Scientist: How does this starting antibody Fv sit on its target, the catalytic chain of chloroplast ferredoxin-thioredoxin reductase?

Starting design: VH: EVQLQQSGPELVQPGASVKISCKTSGYDSILMTYHWVKQSHGKSLEWIGGIFLLRGLTSYKQSFKDKATLTVDKSSSTAYMELNSLTSEDSAVYYCATNHLAYWGQGTLVTVSA VL: DILLTQSPAILSVSPGERVSFSCRASQSIGKNVHWFQQRINGSPRLLIEYASRSLSGIPSRFSGSGSGTDFTLTINSVESEDIADYYCQQSSSQPPTFGSGTKLEIK

Target: MKALQASTSYSFFSKSSSATLQRRTHRPQCVILSKVEPSDKSVEIMRKFSEQYARKSGTYFCVDKGVTSVVIKGLAEHKDSLGAPLCPCRYYDDKAAEATQGFWNCPCVPMRERKECHCMLFLTPENDFAGKDQTIGLDEIREVTANM

This is the structural model for those sequences.
Amino acid sequence: MKALQASTSYSFFSKSSSATLQRRTHRPQCVILSKVEPSDKSVEIMRKFSEQYARKSGTYFCVDKGVTSVVIKGLAEHKDSLGAPLCPCRYYDDKAAEATQGFWNCPCVPMRERKECHCMLFLTPENDFAGKDQTIGLDEIREVTANM
Amino acid sequence: EVQLQQSGPELVQPGASVKISCKTSGYDSILMTYHWVKQSHGKSLEWIGGIFLLRGLTSYKQSFKDKATLTVDKSSSTAYMELNSLTSEDSAVYYCATNHLAYWGQGTLVTVSA
Amino acid sequence: DILLTQSPAILSVSPGERVSFSCRASQSIGKNVHWFQQRINGSPRLLIEYASRSLSGIPSRFSGSGSGTDFTLTINSVESEDIADYYCQQSSSQPPTFGSGTKLEIK
Repeated sequence: MKALQASTSYSFFSKSSSATLQRRTHRPQCVILSKVEPSDKSVEIMRKFSEQYARKSGTYFCVDKGVTSVVIKGLAEHKDSLGAPLCPCRYYDDKAAEATQGFWNCPCVPMRERKECHCMLFLTPENDFAGKDQTIGLDEIREVTANM
Repeated sequence: EVQLQQSGPELVQPGASVKISCKTSGYDSILMTYHWVKQSHGKSLEWIGGIFLLRGLTSYKQSFKDKATLTVDKSSSTAYMELNSLTSEDSAVYYCATNHLAYWGQGTLVTVSA
Repeated sequence: DILLTQSPAILSVSPGERVSFSCRASQSIGKNVHWFQQRINGSPRLLIEYASRSLSGIPSRFSGSGSGTDFTLTINSVESEDIADYYCQQSSSQPPTFGSGTKLEIK
């Protein structure tokens, strides 16, 4: 098995419109668009959830904790904006409808059924990108994503 | 609204290299994954490999590991595929696609001729 | 590699007819099959993921079914805009693979 999990490249099938993530930085309007930052509370909730679920499912975070950190913040932002931890690694035409349906709410149906995580948040041990960690600190998330 | 714009057609000599670009607009996520797919004339689709925009993590189909090199430019939301040592068997339309293969570029025709 | 066999290679139907596309996997892949439409001179378009989940914006006349090794894409009332090639694709095992395709023609 190469650098790609069996599931990741194909599991991101969606026609949904873009997230409410930061404004378009390449549009030089008079208003500077800012990133939408998740609340500290939601980041901590998703951080703890991710640690607990990695242990429960026997999966590991990515060797590159930058990936782990960005995904946890994406889940937290969706929790804040949608009321559910909709997978941040898919494009959705209608995020609110998807969050209500729940198929892609983390841990998504593919992850619960087959350990298939499109975000590389939860990786099986045989995955080339799987690290050895099932823990990640809040300060680590903040530090790694500070310059992103 | 999501669009992937690929670079234009390439006519190249055997043994040369070509670099195809794929620029994304209308979807602003650093968690984007690009995939590259080959379609030879009259044949089905064949996955080449994929690359994760945020960290440049790559995966390749084994048969393309020595043929294709995938890179990304995060600042421009642009993915690249370089094909080396071209032969007539590399003549095809090459597509890029985003996460989960939901959005595809228009394709880039590569023709390798003497 | 997992082989996906699509049959028949060509389906020729009249407008309004129901049509079904067959995809058979060389081994069990659960529901890890996805369906694409490719119109002439066009790029592939994802219609159905995970055997039966329709994407937002896909006409309701398209549906998918199956599990294991046998999968079906159905158009319950064919329209002229449905003239295209249809491919199945599996995501169960690396490398991901596509079927050989079925061409839909309208008489």

Colleague: All the structures and binding outcomes here are computed, not measured. Numbering runs sequentially along each chain. Heavy-chain Ile30, Leu31, Phe52, Leu54 and Leu57 cover a hydrophobic target surface that includes Val67, Val70, Pro88, Met120 and Phe129, while heavy-chain Arg55 pairs with target Asp64. CDR-H3 meets the target loop from Cys89 to Tyr91. Light-chain Tyr50 lies against target Phe103, Trp104 and Pro110, and light-chain Glu49 and Arg53 form salt bridges with target Arg90 and Glu98, respectively.

Scientist: What does heavy-chain Asn99→Ser do?

Colleague: It is expected to help, and this mutant becomes the working design. The asparagine, in CDR-H3, hydrogen-bonds to the backbone of target Cys89. Serine bonds to the backbone of target Tyr91 instead, and the pose shifts. The shorter side chain may fit this loop better in the present setting.

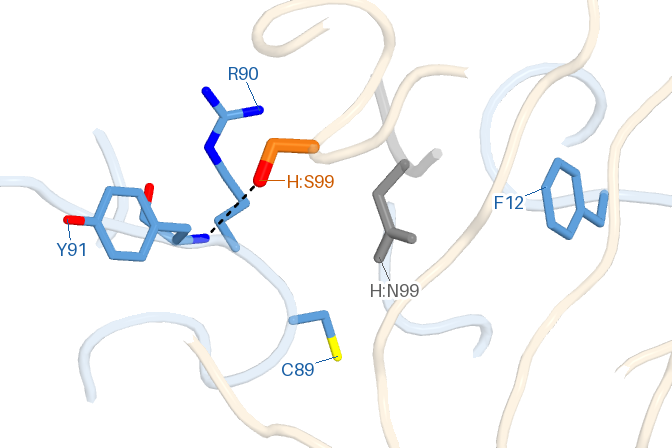
Heavy-chain Asn99→Ser, with the old side chain gray, the new one orange, and target Cys89, Arg90 and Tyr91 blue. These views use one predicted model apiece and draw its polar contacts as dashes; a bond that most other predictions lack is treated as absent in the text.

Scientist: And heavy-chain Arg55→Phe, in CDR-H2?

Colleague: Predicted affinity falls sharply, so arginine stays. Phenylalanine rests on target Val67 but cannot replace the salt bridge to Asp64. Heavy-chain Leu31 also loses target Val70, and heavy-chain Phe52 loses Val67, suggesting that the charge pair helps position the hydrophobic residues nearby.

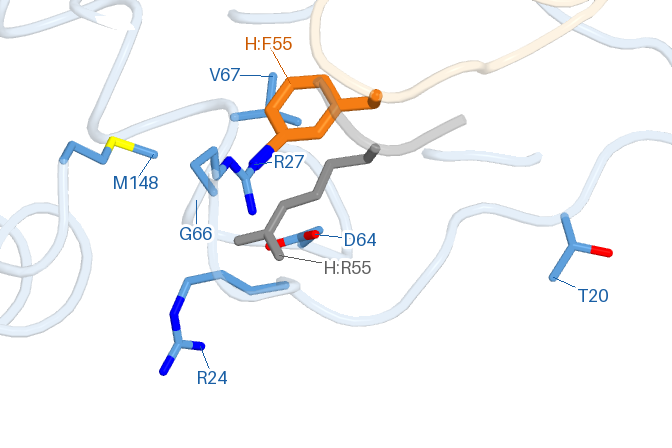
Heavy-chain Arg55→Phe beside target Asp64, Gly66 and Val67.

Scientist: What about heavy-chain Thr58→Asn, in the same loop?

Colleague: Predicted affinity is essentially unchanged. Either residue only grazes target Phe129, so there seems little to gain or lose. The working design keeps threonine.

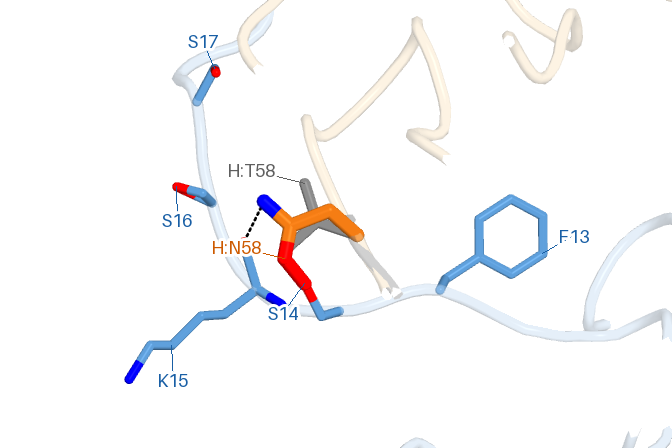
Heavy-chain Thr58→Asn with the target stretch from Phe13 to Ser17.

Scientist: How does light-chain Gln94→Thr fare?

Colleague: It is computed to be neutral and is not kept. This CDR-L3 glutamine brushes target Ser9 in the working design, and threonine makes similarly faint contact with target Tyr10 and Ser14.

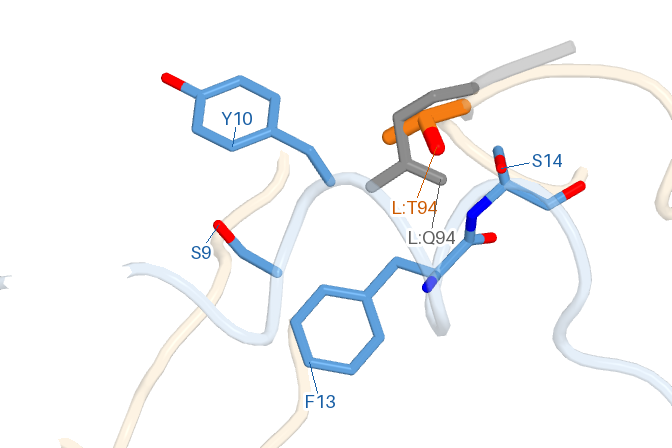
Light-chain Gln94→Thr near target Ser9, Tyr10 and Ser14.

Scientist: What happens with heavy-chain Tyr27→Phe + Asp28→Leu?

Colleague: The pair is predicted to be tolerated, without a gain, and is left out. In CDR-H1, position 27 gives up packing with target Tyr91 and a hydrogen bond to the Arg90 backbone, moving to Val31. Position 28, previously without a steady partner, meets target Cys30. Heavy-chain Ser29, Leu31 and Met32 gain contacts, while heavy-chain Ile30 loses target Val70. These changes may cancel.

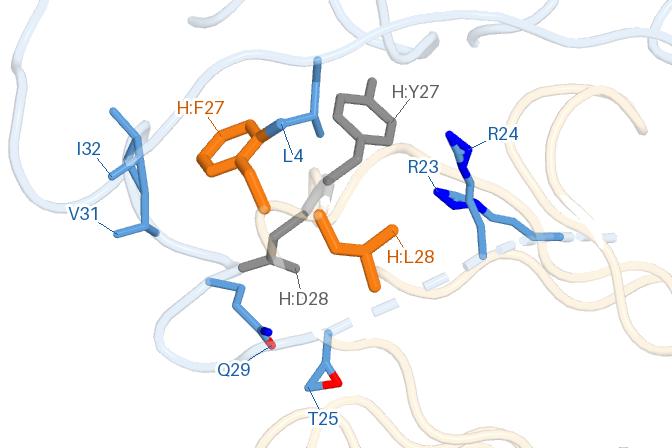
Heavy-chain Tyr27→Phe + Asp28→Leu with target Gln29, Val31 and Ile32.

Scientist: And light-chain Asn32→Ser + Leu55→Met?

Colleague: Predicted affinity rises, and both mutations join the working design. In CDR-L1, asparagine leans on and hydrogen-bonds to target Arg114, whereas serine bonds to Glu116, a natural partner for a hydroxyl. In CDR-L2, methionine just reaches target Arg90, where leucine has no lasting contact. Light-chain Glu49 also gains a hydrogen bond to target Trp104. Since the mutations arrive together, neither can take the credit alone.

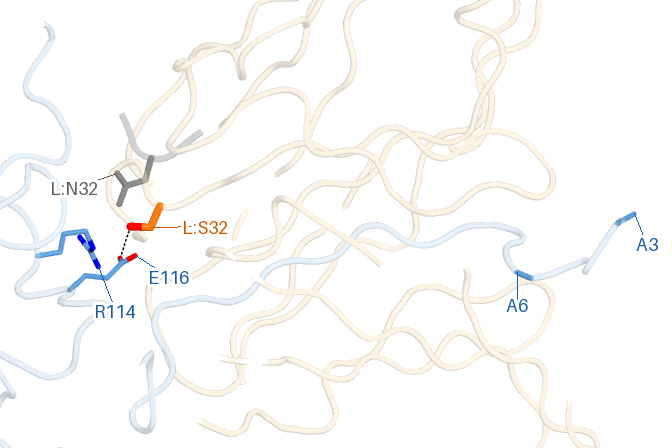
Light-chain Asn32→Ser beside target Arg114 and Glu116.

Scientist: What does heavy-chain His100→Phe do?

Colleague: Predicted affinity holds level, and histidine stays. This CDR-H3 histidine sits against target Arg90, Trp104 and His118, hydrogen-bonding to the last. Phenylalanine meets target Tyr10 instead, and the backbone of heavy-chain Glu1 gains a hydrogen bond to target Tyr91. The contacts don't explain why that exchange costs so little.

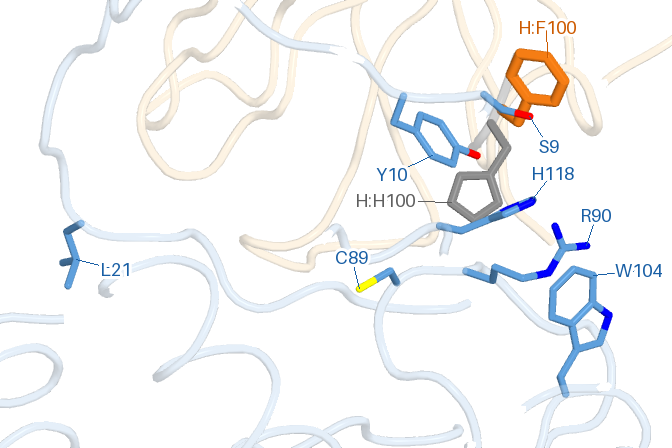
Heavy-chain His100→Phe with target Tyr10, Arg90, Trp104 and His118.

Scientist: How about heavy-chain Leu31→Gly + Leu54→Pro?

Colleague: This mutant is computed to be highly unfavorable and is dropped. Leu31 in CDR-H1 fits against target Val70, Val71, Pro88 and Cys89, and Leu54 in CDR-H2 against target Val67, Val70 and Met148. The mutant adopts a different pose, with glycine skimming the target around Pro107 and proline skimming Lys79. Lost hydrophobic packing is a likely cause, though both replacements can also alter loop shape.

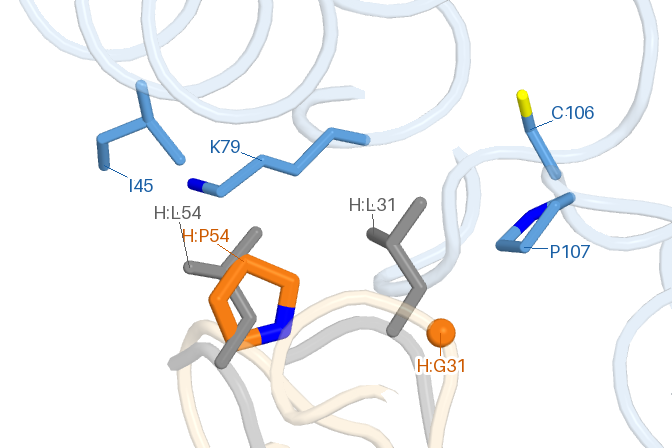
Heavy-chain Leu31→Gly + Leu54→Pro, with the old binder laid onto the new pose near target Lys79, Cys106 and Pro107.

Scientist: And heavy-chain Leu31→Asn by itself?

Colleague: It is expected to hurt badly, so leucine remains. Of leucine's target partners, asparagine keeps only Cys89, and the antibody again sits differently. The residues are similar in size, which suggests that the target's valines and proline call for a nonpolar neighbor, and that bulk alone is not enough.

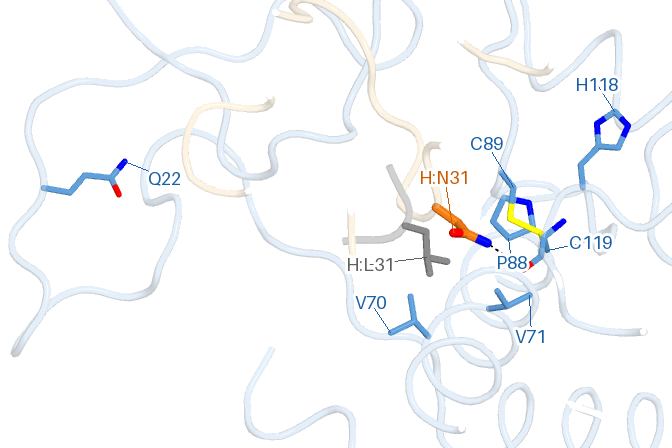
Heavy-chain Leu31→Asn with target Val70, Val71, Pro88 and Cys89.

Scientist: What comes of heavy-chain Thr33→Arg?

Colleague: It is predicted to be advantageous and enters the working design. This CDR-H1 threonine has no steady target contact, and arginine only brushes target Met120. As the pose shifts, however, heavy-chain Ser59 settles against target Phe129, and the backbones of light-chain Ser28 and Ile29 hydrogen-bond to target Arg114. The benefit is probably indirect, through how the whole Fv sits.

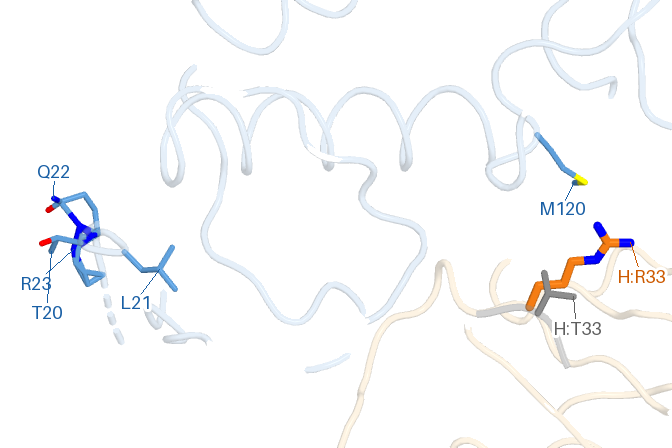
Heavy-chain Thr33→Arg near target Leu21, Gln22 and Met120.

Scientist: What about heavy-chain Ser29→Asp + Arg55→Lys?

Colleague: Predicted affinity falls, and neither mutation is kept. Position 29 makes only glancing contact with target Pro88 either way. Lysine still lies against target Asp64, but lacks arginine's salt bridge and its contact with target Val67. Arginine's reach and geometry may matter as well as its charge, although the new aspartate could share the blame.

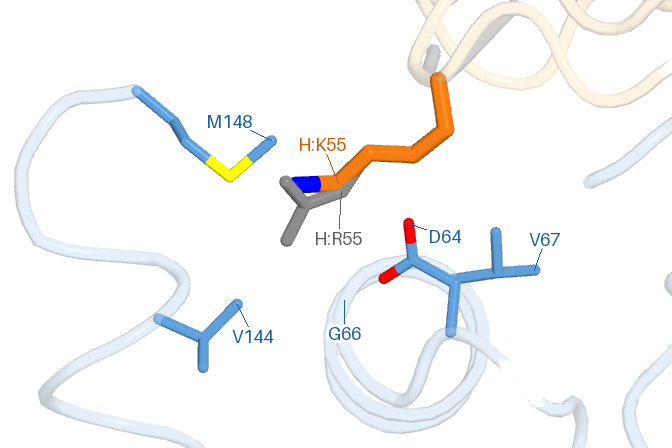
Heavy-chain Arg55→Lys beside target Asp64, Gly66 and Val67.

Scientist: What if the starting residue returns, with heavy-chain Ser99→Asn?

Colleague: The reversal is computed to be about neutral, so serine stays. The hydrogen bond moves from the backbone of target Tyr91 back to that of Cys89. Serine's earlier advantage apparently depends on context, since with the other mutations present either bond serves.

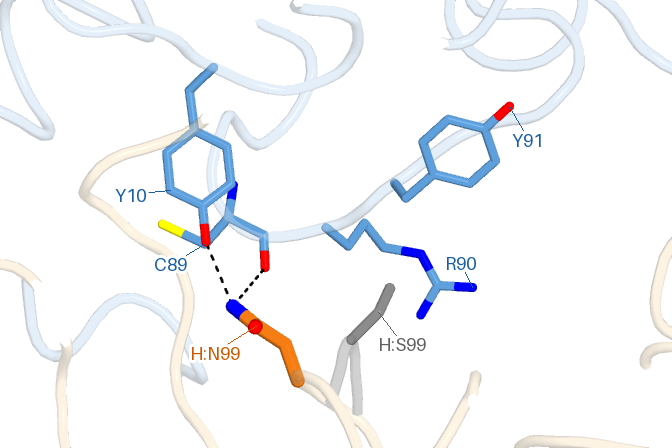
Heavy-chain Ser99→Asn with target Cys89, Arg90 and Tyr91.

Scientist: How does heavy-chain Tyr27→Ile + light-chain Tyr50→Thr fare?

Colleague: It is predicted to be severely damaging, and both tyrosines remain. Light-chain Tyr50, in CDR-L2, nestles among target Phe103, Trp104, Pro110 and Glu116 while hydrogen-bonding to Glu116 and His118. Threonine retains only Phe103. Heavy-chain Ile27 scarcely reaches target Tyr91, on which the tyrosine rests, and the pose is different. The light-chain loss looks larger, but this mutant cannot separate the effects.

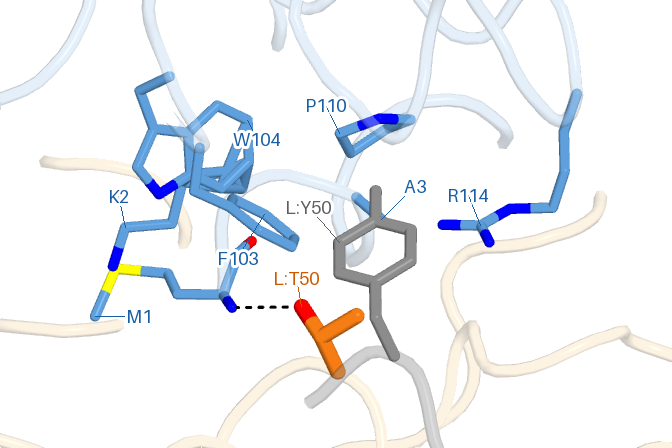
Light-chain Tyr50→Thr with target Phe103, Trp104, Pro110 and Arg114.

Scientist: And light-chain Ser28→Arg?

Colleague: Predicted affinity hardly moves, so the working design stands. This CDR-L1 position loses its backbone hydrogen bond to target Arg114 and now merely grazes it. Heavy-chain Tyr27 gains a bond to the backbone of target Arg90, which may compensate.

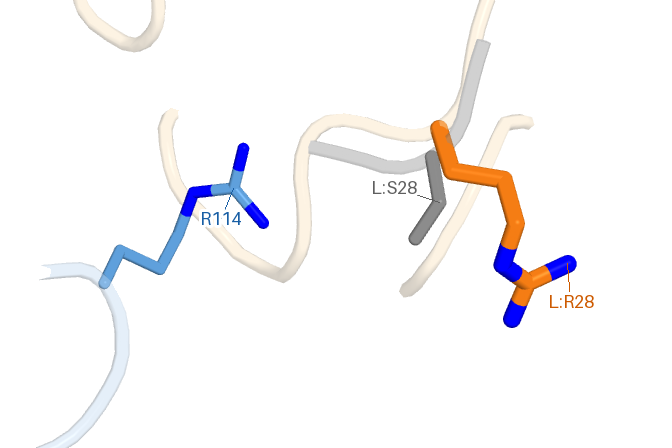
Light-chain Ser28→Arg beside target Arg114.

Scientist: What happens with heavy-chain Leu31→Asp + light-chain Arg53→Lys?

Colleague: The combination is computed to be unfavorable and is set aside. In CDR-L2, lysine preserves the salt bridge to target Glu98 and the packing with Phe103, adding a hydrogen bond to Gln101. Aspartate gives up leucine's hydrophobic contacts, keeping only a faint touch on target Cys89. Heavy-chain Asp28 and Ser29 find new polar partners, but the light-chain backbone bonds to target Arg114 vanish. Given the asparagine mutant at heavy-chain position 31, losing leucine is the likelier cause.

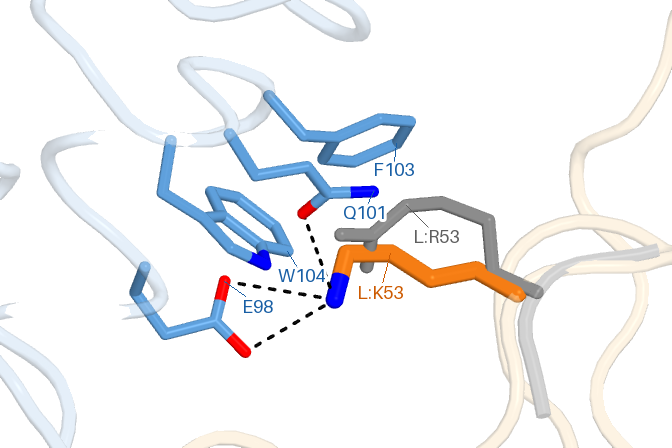
Light-chain Arg53→Lys with target Glu98, Gln101 and Phe103.

Scientist: What about heavy-chain Ile30→Leu?

Colleague: It is predicted to be tolerated, with no advantage, so isoleucine stays. Isoleucine lies against target Ile32 and Val70, while leucine only skims target Lys35. That packing seems more dispensable than the packing of neighboring heavy-chain Leu31.

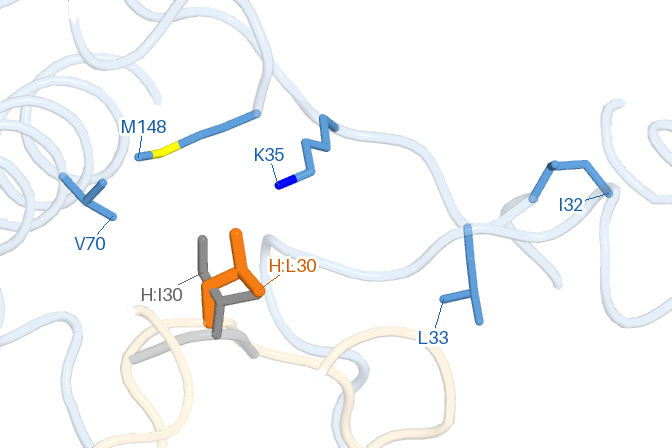
Heavy-chain Ile30→Leu near target Ile32, Lys35 and Val70.

Scientist: And light-chain Ser32→Tyr?

Colleague: That is expected to hurt, and serine is retained. Tyrosine rests on target Arg114 and hydrogen-bonds to Glu113 in place of Glu116. Despite new hydrogen bonds elsewhere, heavy-chain Ser59 comes away from target Phe129, and heavy-chain His100 from target Arg90 and Trp104. The large ring may nudge the Fv into a poorer fit.

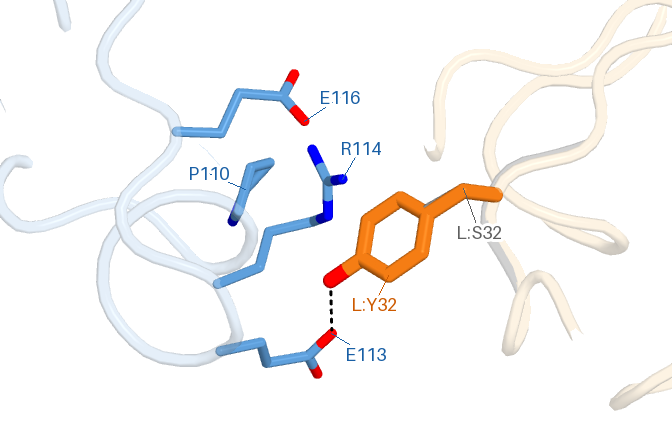
Light-chain Ser32→Tyr, with the old binder laid onto the new pose near target Glu113, Arg114 and Glu116.

Scientist: Which design comes out best overall?

Colleague: The one carrying heavy-chain Thr33→Arg + Asn99→Ser and light-chain Asn32→Ser + Leu55→Met. Its predicted affinity is far above the starting design's, and its interface is modelled with confidence.

Final design: VH: EVQLQQSGPELVQPGASVKISCKTSGYDSILMRYHWVKQSHGKSLEWIGGIFLLRGLTSYKQSFKDKATLTVDKSSSTAYMELNSLTSEDSAVYYCATSHLAYWGQGTLVTVSA VL: DILLTQSPAILSVSPGERVSFSCRASQSIGKSVHWFQQRINGSPRLLIEYASRSMSGIPSRFSGSGSGTDFTLTINSVESEDIADYYCQQSSSQPPTFGSGTKLEIK

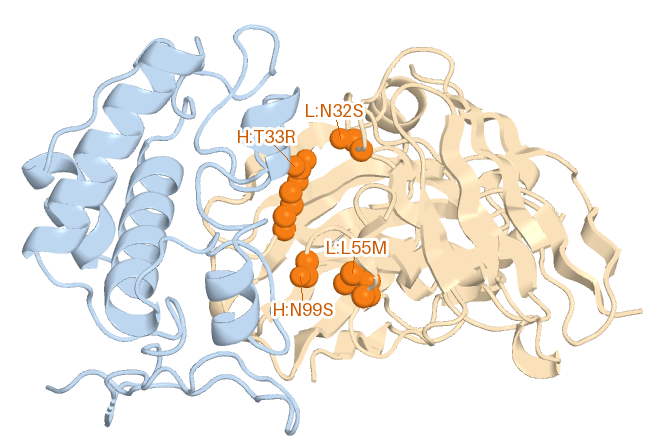
The whole final complex, with the target pale blue, the binder pale orange, and side chains that differ from the start as orange spheres.

Scientist: So what does this target want from a binder?

Colleague: The predictions favor hydrophobic packing bordered by well-placed polar contacts. The clearest preferences are a nonpolar leucine at heavy-chain 31, against target Val70, Val71, Pro88 and Cys89, and arginine at heavy-chain 55, paired with target Asp64. They also favor leucine at heavy-chain 54 and tyrosine at light-chain 50, whose ring and hydroxyl suit the target surface around Trp104 and Glu116, though that evidence comes from paired mutations.

Around these, the predictions favor arginine at heavy-chain 33 and a small polar serine at light-chain 32 facing target Glu116, alongside light-chain Met55. Heavy-chain 99 can then take serine or asparagine to bond with the target backbone. Heavy-chain 58 and light-chain 94 appear to matter little.

They argue against polar or tiny residues at heavy-chain 31, giving up the salt bridge to target Asp64, shrinking light-chain Tyr50, and placing a bulky ring at light-chain 32.